The target is a DNA-packaging protein.

Target sequence: MITAEQLRKKMRISHAHMDDDITDNMDVARLDMGRVGIDPDRDDALTDKAVELYCKAQFDYLGKGEQFLQHYERLRDAMSMAGEYKCAGK

Starting nanobody (VHH), numbered sequentially along the chain: QVQLVESGGGPVEAGGSLRLSCAASGRTFGIAELAWFRQAPGKEREFLSVLIWRVDSTSIADSVKGRFTMSRDPAKITVYLQMNGLKPEDTAVYYCAAGHVYSRSGYSQPSAYTDWGQGTQVTVSS

Predicted complex (target, then binder):
Amino acid sequence: MITAEQLRKKMRISHAHMDDDITDNMDVARLDMGRVGIDPDRDDALTDKAVELYCKAQFDYLGKGEQFLQHYERLRDAMSMAGEYKCAGK
Amino acid sequence: QVQLVESGGGPVEAGGSLRLSCAASGRTFGIAELAWFRQAPGKEREFLSVLIWRVDSTSIADSVKGRFTMSRDPAKITVYLQMNGLKPEDTAVYYCAAGHVYSRSGYSQPSAYTDWGQGTQVTVSS
């Protein structure tokens, strides 16, 4: 699973004190995926990429936050339609 | 830039109820949190509640918990503050605020918010 430190470096943020805010927003991404029926506990590259895209959107990475949000939503919606990513049970 | 417009304030008798609305418009794509604050004359802004937009999760200040609740209409990009059991000490200007980055430890601080409404007056009479 991607960590706040790894994501901070991908966003080129030099101050580790941002890791709490990054973690908080990573948690929001996982909760949002759960709301649309995706298993938030799945540890794979697409789930990690979705978390990365959401955080890049919220931190306005490269001034392109809206584009990253659109990418996040497209990936999330595609994952929600794939059986392998759906939440177990129900 | 996000524009925020509060409505629903006004005079009310003690013990009464009001529902405030805050409609967001403009560049709303990145709203992470929407909050209600209030400011009584001569006092600093007081945090009341926050809604984490993406997941529709709310937190309410202890001073008004049980009397105030926050909700949203995602189709209208609008949040509400339902205020019950109003007291004269609830008299204040009520503000809606928008923040771009959610902060679990910082959401109660006005500095977490970049866009503010002009406010709506609530006056609770004895």

All structures and binding effects described here are computed rather than measured, and they may be mistaken.

The first round makes the replacement V101->G in the binder's CDR3, and the predicted effect is strongly negative. The valine rests against target F59, whereas the glycine variant cannot be placed on the target with confidence. Losing the side chain probably removes a hydrophobic anchor and may also loosen the loop. The starting design remains the template, on which each new replacement is made.

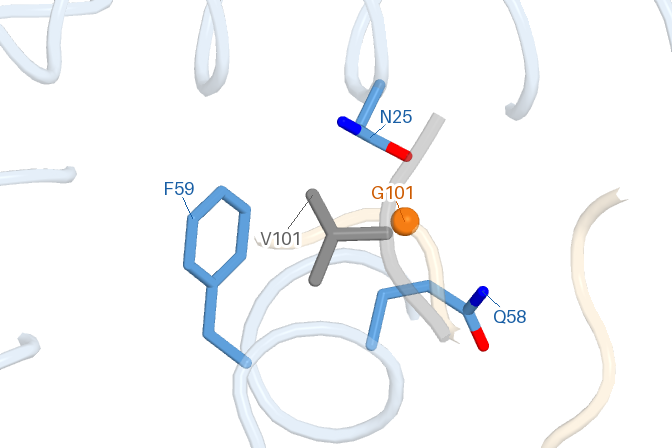
V101->G laid onto the template's pose near target N25, Q58 and F59, with the old side chain gray, the new one orange and target residues blue. Here and below, any dashes link polar atoms that lie close in one sampled model; a bond that most other predictions lack is treated as absent in the text.

Also in CDR3, S103->Y has a negative predicted effect. The serine donates a hydrogen bond to target D21, and with tyrosine no reliable pose emerges. Although both carry a hydroxyl, the ring holds it much farther from the backbone and may be too bulky here. Serine stays.

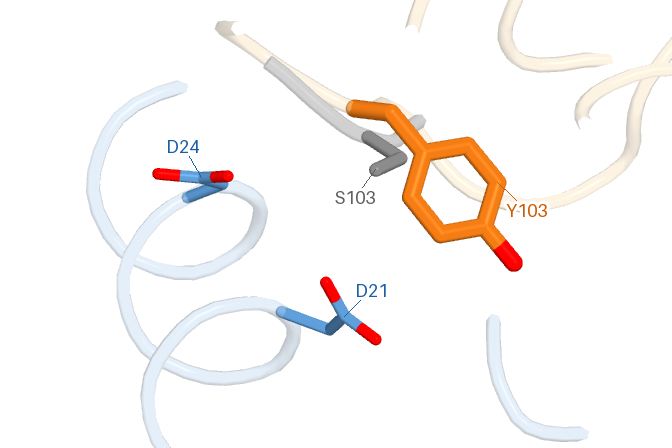
S103->Y with target D21 and D24.

The CDR1 replacement R27->K is predicted to be neutral. The arginine only grazes target E66, and the lysine makes no lasting contact. Exchanging one positive side chain for another seems to matter little at so loose an attachment, and the template is unchanged.

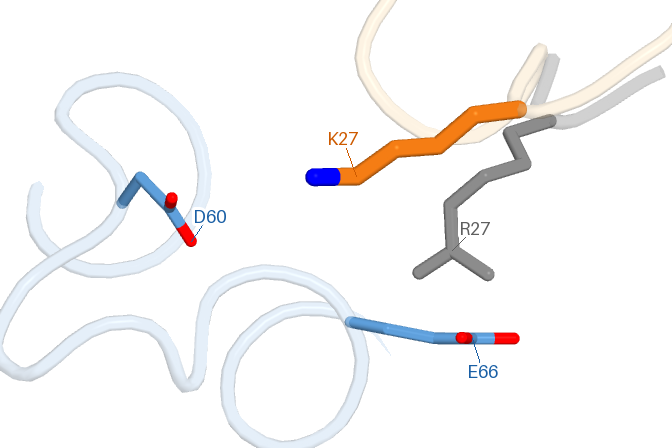
R27->K with target D60 and E66.

For A32->I, further along CDR1, the predicted effect is strongly negative. The alanine makes only glancing contact with target Q58, and the isoleucine variant has no dependable pose. A larger, branched side chain may crowd the interface or disturb the loop, though the contacts do not establish this. Alanine is retained.

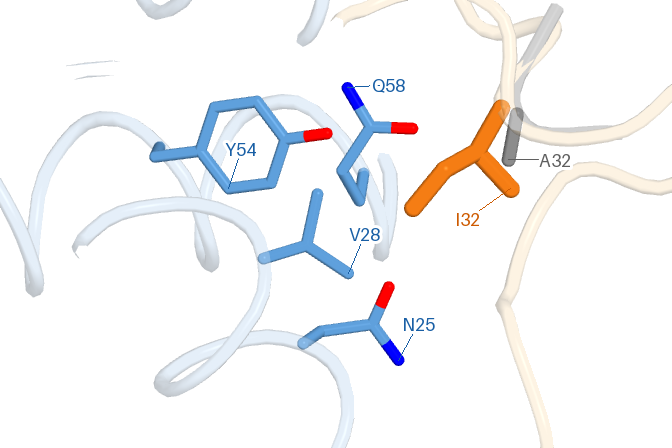
A32->I with target N25, V28, Y54 and Q58.

R104->Y in CDR3 likewise carries a strongly negative predicted effect. The arginine lies against target D24, hydrogen-bonds to it through the backbone, and forms salt bridges with target D24 and D27. With tyrosine, the binder's placement becomes uncertain. A rigid, uncharged ring is presumably a poor match for this acidic stretch of helix, and the replacement is dropped.

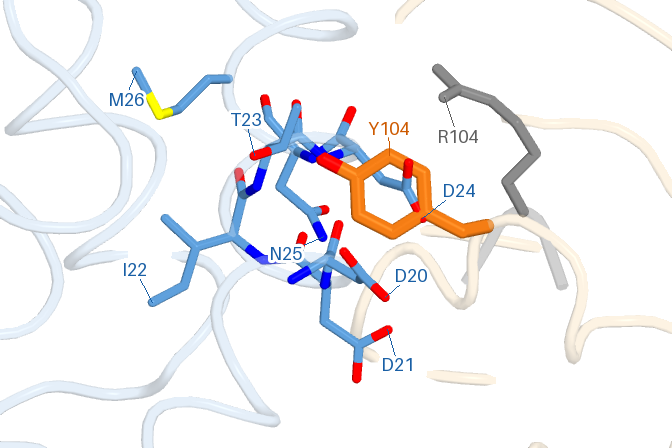
R104->Y laid onto the template's pose beside target residues D20 to M26, including D24.

The next round tries F29->E in CDR1, with a negative predicted effect. The phenylalanine covers target G65, E66 and L69, while the glutamate variant yields no trustworthy pose. Glutamate gives up the broad nonpolar face and would bring a negative charge close to target E66, and either could explain the loss. The template keeps phenylalanine.

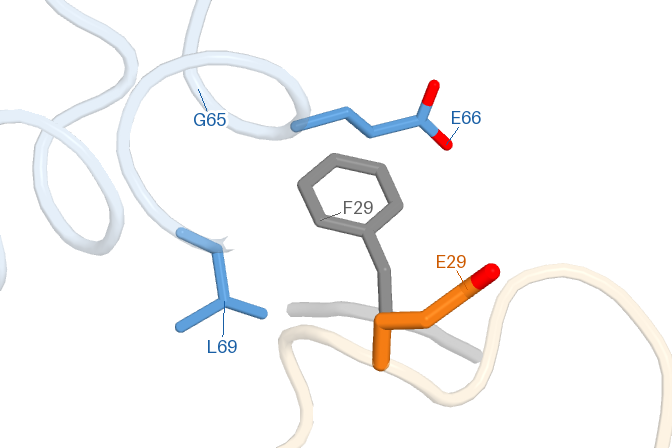
F29->E with target G65, E66 and L69.

In CDR2, I52->V makes no appreciable predicted difference. Both side chains touch target V28, so the extra carbon of isoleucine appears unnecessary for this hydrophobic contact. With nothing gained, isoleucine remains.

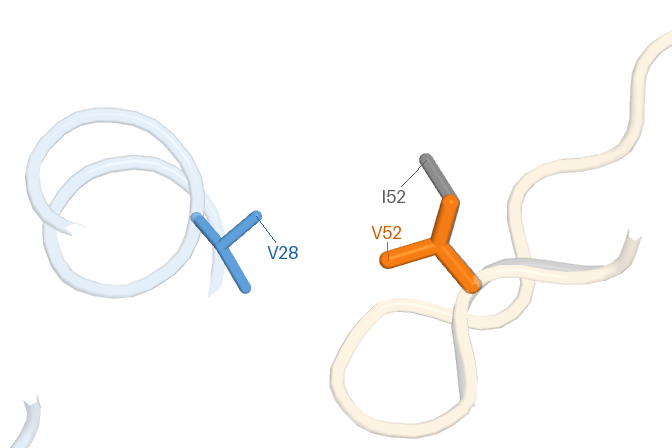
I52->V with target V28.

Back in CDR3, the predicted effect of S103->D is negative. In place of serine's hydrogen bond to target D21, the aspartate sets a negative charge near target D21 and D24, which probably repel it. Taken with the tyrosine result, this suggests a preference for a small, uncharged side chain, and serine again stays.

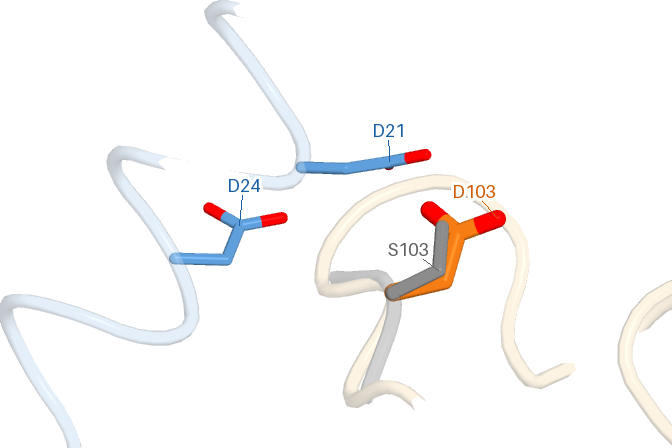
S103->D with target D21 and D24.

V101->L in CDR3 has a positive predicted effect. Where valine contacts only target F59, leucine also lies against target Q58, and binder G30 gains a backbone hydrogen bond to that same glutamine. The longer nonpolar side chain seems to fill the site better and may help seat CDR1. This variant becomes the template.

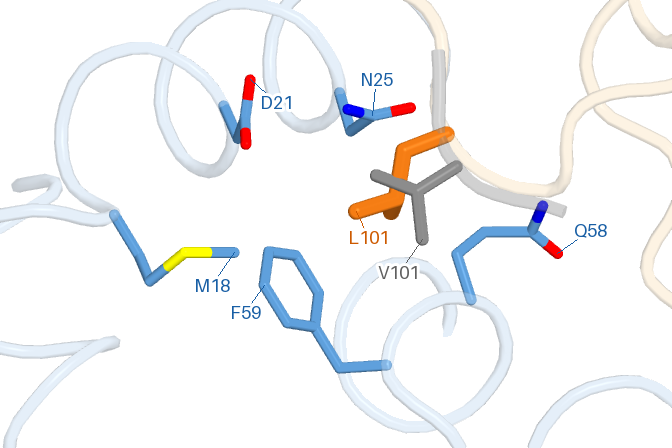
V101->L with target M18, D21, N25, Q58 and F59.

On this new template, R104->K in CDR3 is neutral in its predicted effect. Lysine preserves the backbone hydrogen bond to target D24 but not the salt bridges with target D24 and D27, while binder I52 picks up contact with target V28. Those particular salt bridges therefore look dispensable. Since tyrosine fares so poorly, what counts may be a flexible, positive side chain near the acidic surface. Arginine is kept.

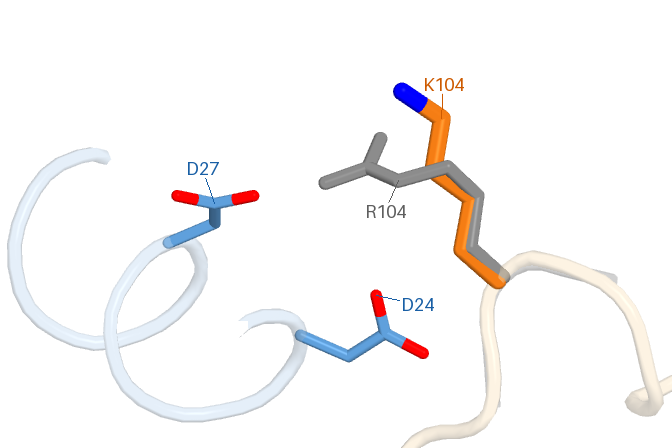
R104->K with target D24 and D27.

With L101->I in CDR3, the predicted effect is negative. Isoleucine still meets target F59 but touches target D21 instead of Q58, and the backbone hydrogen bond from binder G30 to target Q58 disappears. Elsewhere, binder V55 gains packing and a backbone hydrogen bond with target R35, while framework R72 comes near that like charge. The two isomers are equally large, so shape is the likely cause: isoleucine, like valine, branches next to the backbone and misses Q58. Leucine stays.

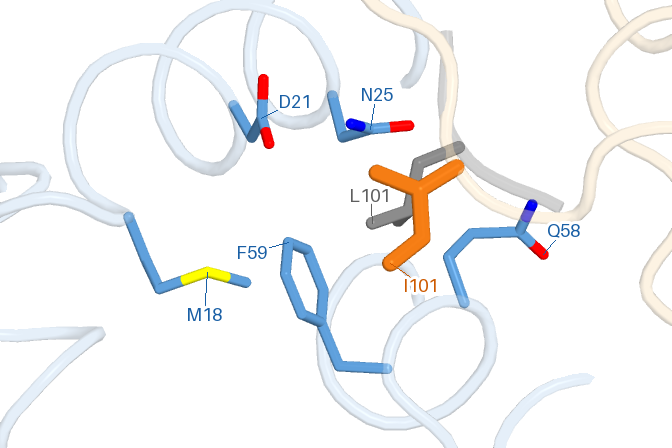
L101->I with target M18, D21, N25, Q58 and F59.

The replacement G30->I in CDR1 yields a positive predicted effect. Glycine offers target Q58 only a backbone hydrogen bond, and isoleucine keeps that bond while laying a side chain against the glutamine. The added packing, perhaps helped by a stiffer loop, appears to outweigh the loss of contact between binder R54 and target Y54. The template now carries both I30 and L101.

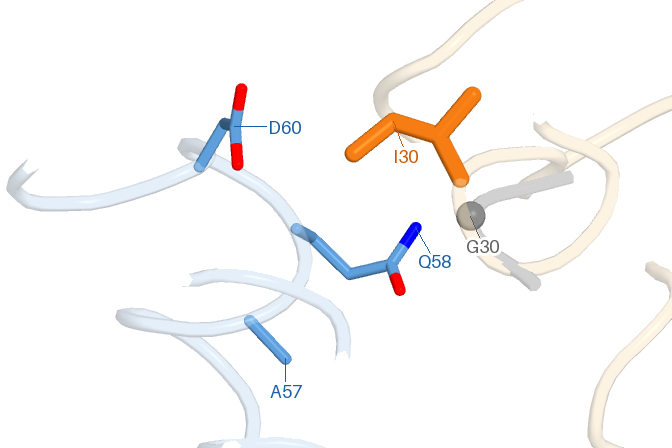
G30->I with target A57, Q58 and D60.

Next door in CDR1, F29->I is negative in its predicted effect. Isoleucine still reaches target E66 and L69 but leaves G65 uncovered. Binder I30 stops packing against target Q58, and binder L101 loses target D21. A new salt bridge from binder R27 to target E66 does not compensate, nor do contacts of binder I52 and R54 with target V28 and Y54, respectively. A flat ring can lie close to a helix where glycine leaves room, which may explain why hydrophobicity alone is insufficient. Phenylalanine is retained.

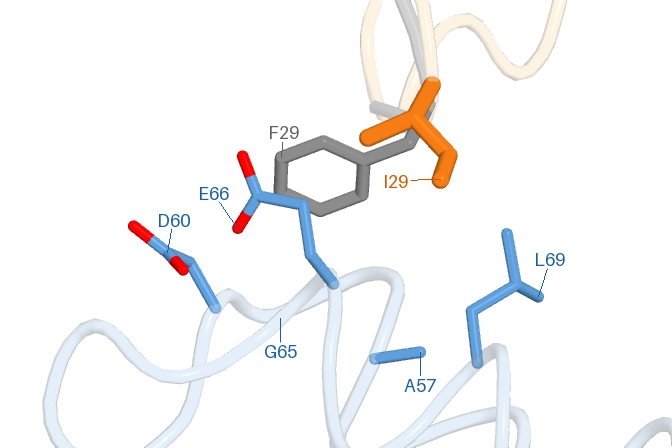
F29->I with target A57, D60, G65, E66 and L69.

For F29->V at the same position, the predicted effect is strongly negative. Valine touches only target E66, giving up both G65 and L69. Again binder I30 and L101 lose their packing on target Q58 and D21, while binder R27 pairs with target E66 and binder I52 meets target V28. From phenylalanine to isoleucine to valine, the prediction worsens as coverage of this helix shrinks. The template stands.

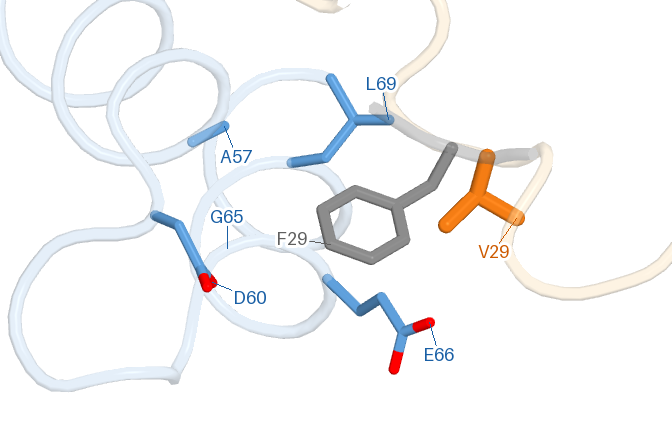
F29->V with target A57, D60, G65, E66 and L69.

A negative predicted effect follows L101->R in CDR3. In the current template, leucine nestles among target D21, N25, Q58 and F59. Arginine keeps F59 and forms a salt bridge with D21, but loses N25 and Q58. Binder I30 shifts its packing from target Q58 to D60, and binder F29 loses target L69, although binder I52 and R54 gain target V28 and Y54. A close nonpolar fit seems to be worth more here than a charge pair, and leucine remains.

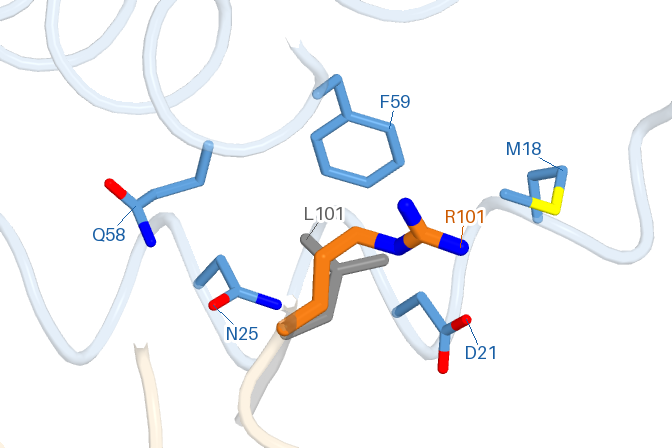
L101->R with target M18, D21, N25, Q58 and F59.

In CDR1, I31->T has a strongly negative predicted effect. The isoleucine merely brushes target Q58, yet the threonine variant cannot be positioned with confidence. So faint a contact does not explain the result; the isoleucine may instead support the shape of the loop in a way that a smaller, polar residue cannot. The replacement is not carried forward.

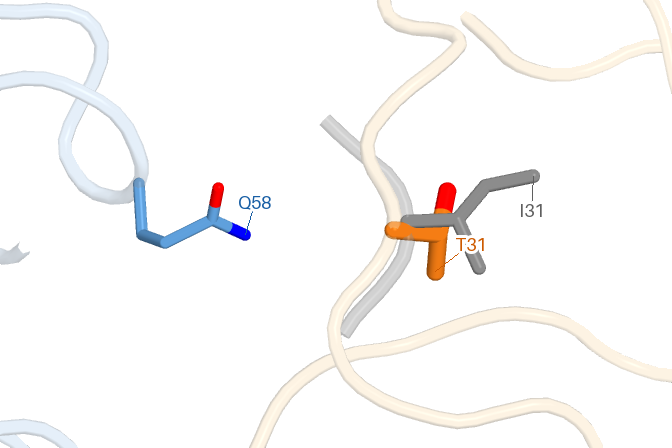
I31->T laid onto the template's pose near target Q58.

The best design overall combines V101->L and G30->I. It is predicted to bind far better than the starting nanobody, with moderate confidence in the modelled interface.

Final sequence: QVQLVESGGGPVEAGGSLRLSCAASGRTFIIAELAWFRQAPGKEREFLSVLIWRVDSTSIADSVKGRFTMSRDPAKITVYLQMNGLKPEDTAVYYCAAGHLYSRSGYSQPSAYTDWGQGTQVTVSS

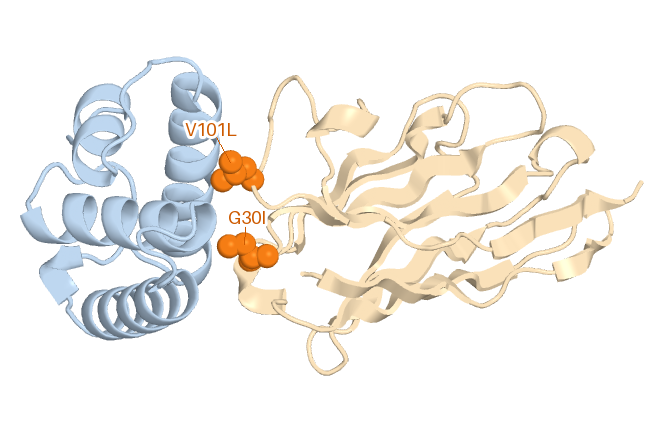
The final complex, with the target pale blue, the binder pale orange and the side chains that differ from the start, I30 and L101, as orange spheres.

For this target, the predictions favor close packing around Q58 and F59. Leucine suits binder position 101 better than a shorter, beta-branched or charged residue, and isoleucine at binder position 30 adds side-chain contact to a backbone hydrogen bond with target Q58, which the backbone of binder H100 also engages. Binder position 29 does best with a broad aromatic ring over target G65, E66 and L69. Along the acidic face of target D21, D24 and D27, the favored residues are a small, neutral serine at binder position 103 and arginine or lysine at 104. Binder R54, V55 and Y102 extend the interface over target V28 and its neighbors, with R54 also pairing with target E73, but these positions are untested.

The predictions argue against acidic residues at binder positions 29 and 103, tyrosine at 103 or 104, glycine at 101, and trading well-fitted packing for a new salt bridge. They also favor keeping binder I31 and A32, where the replacements tried are costly even though the original residues scarcely reach the target.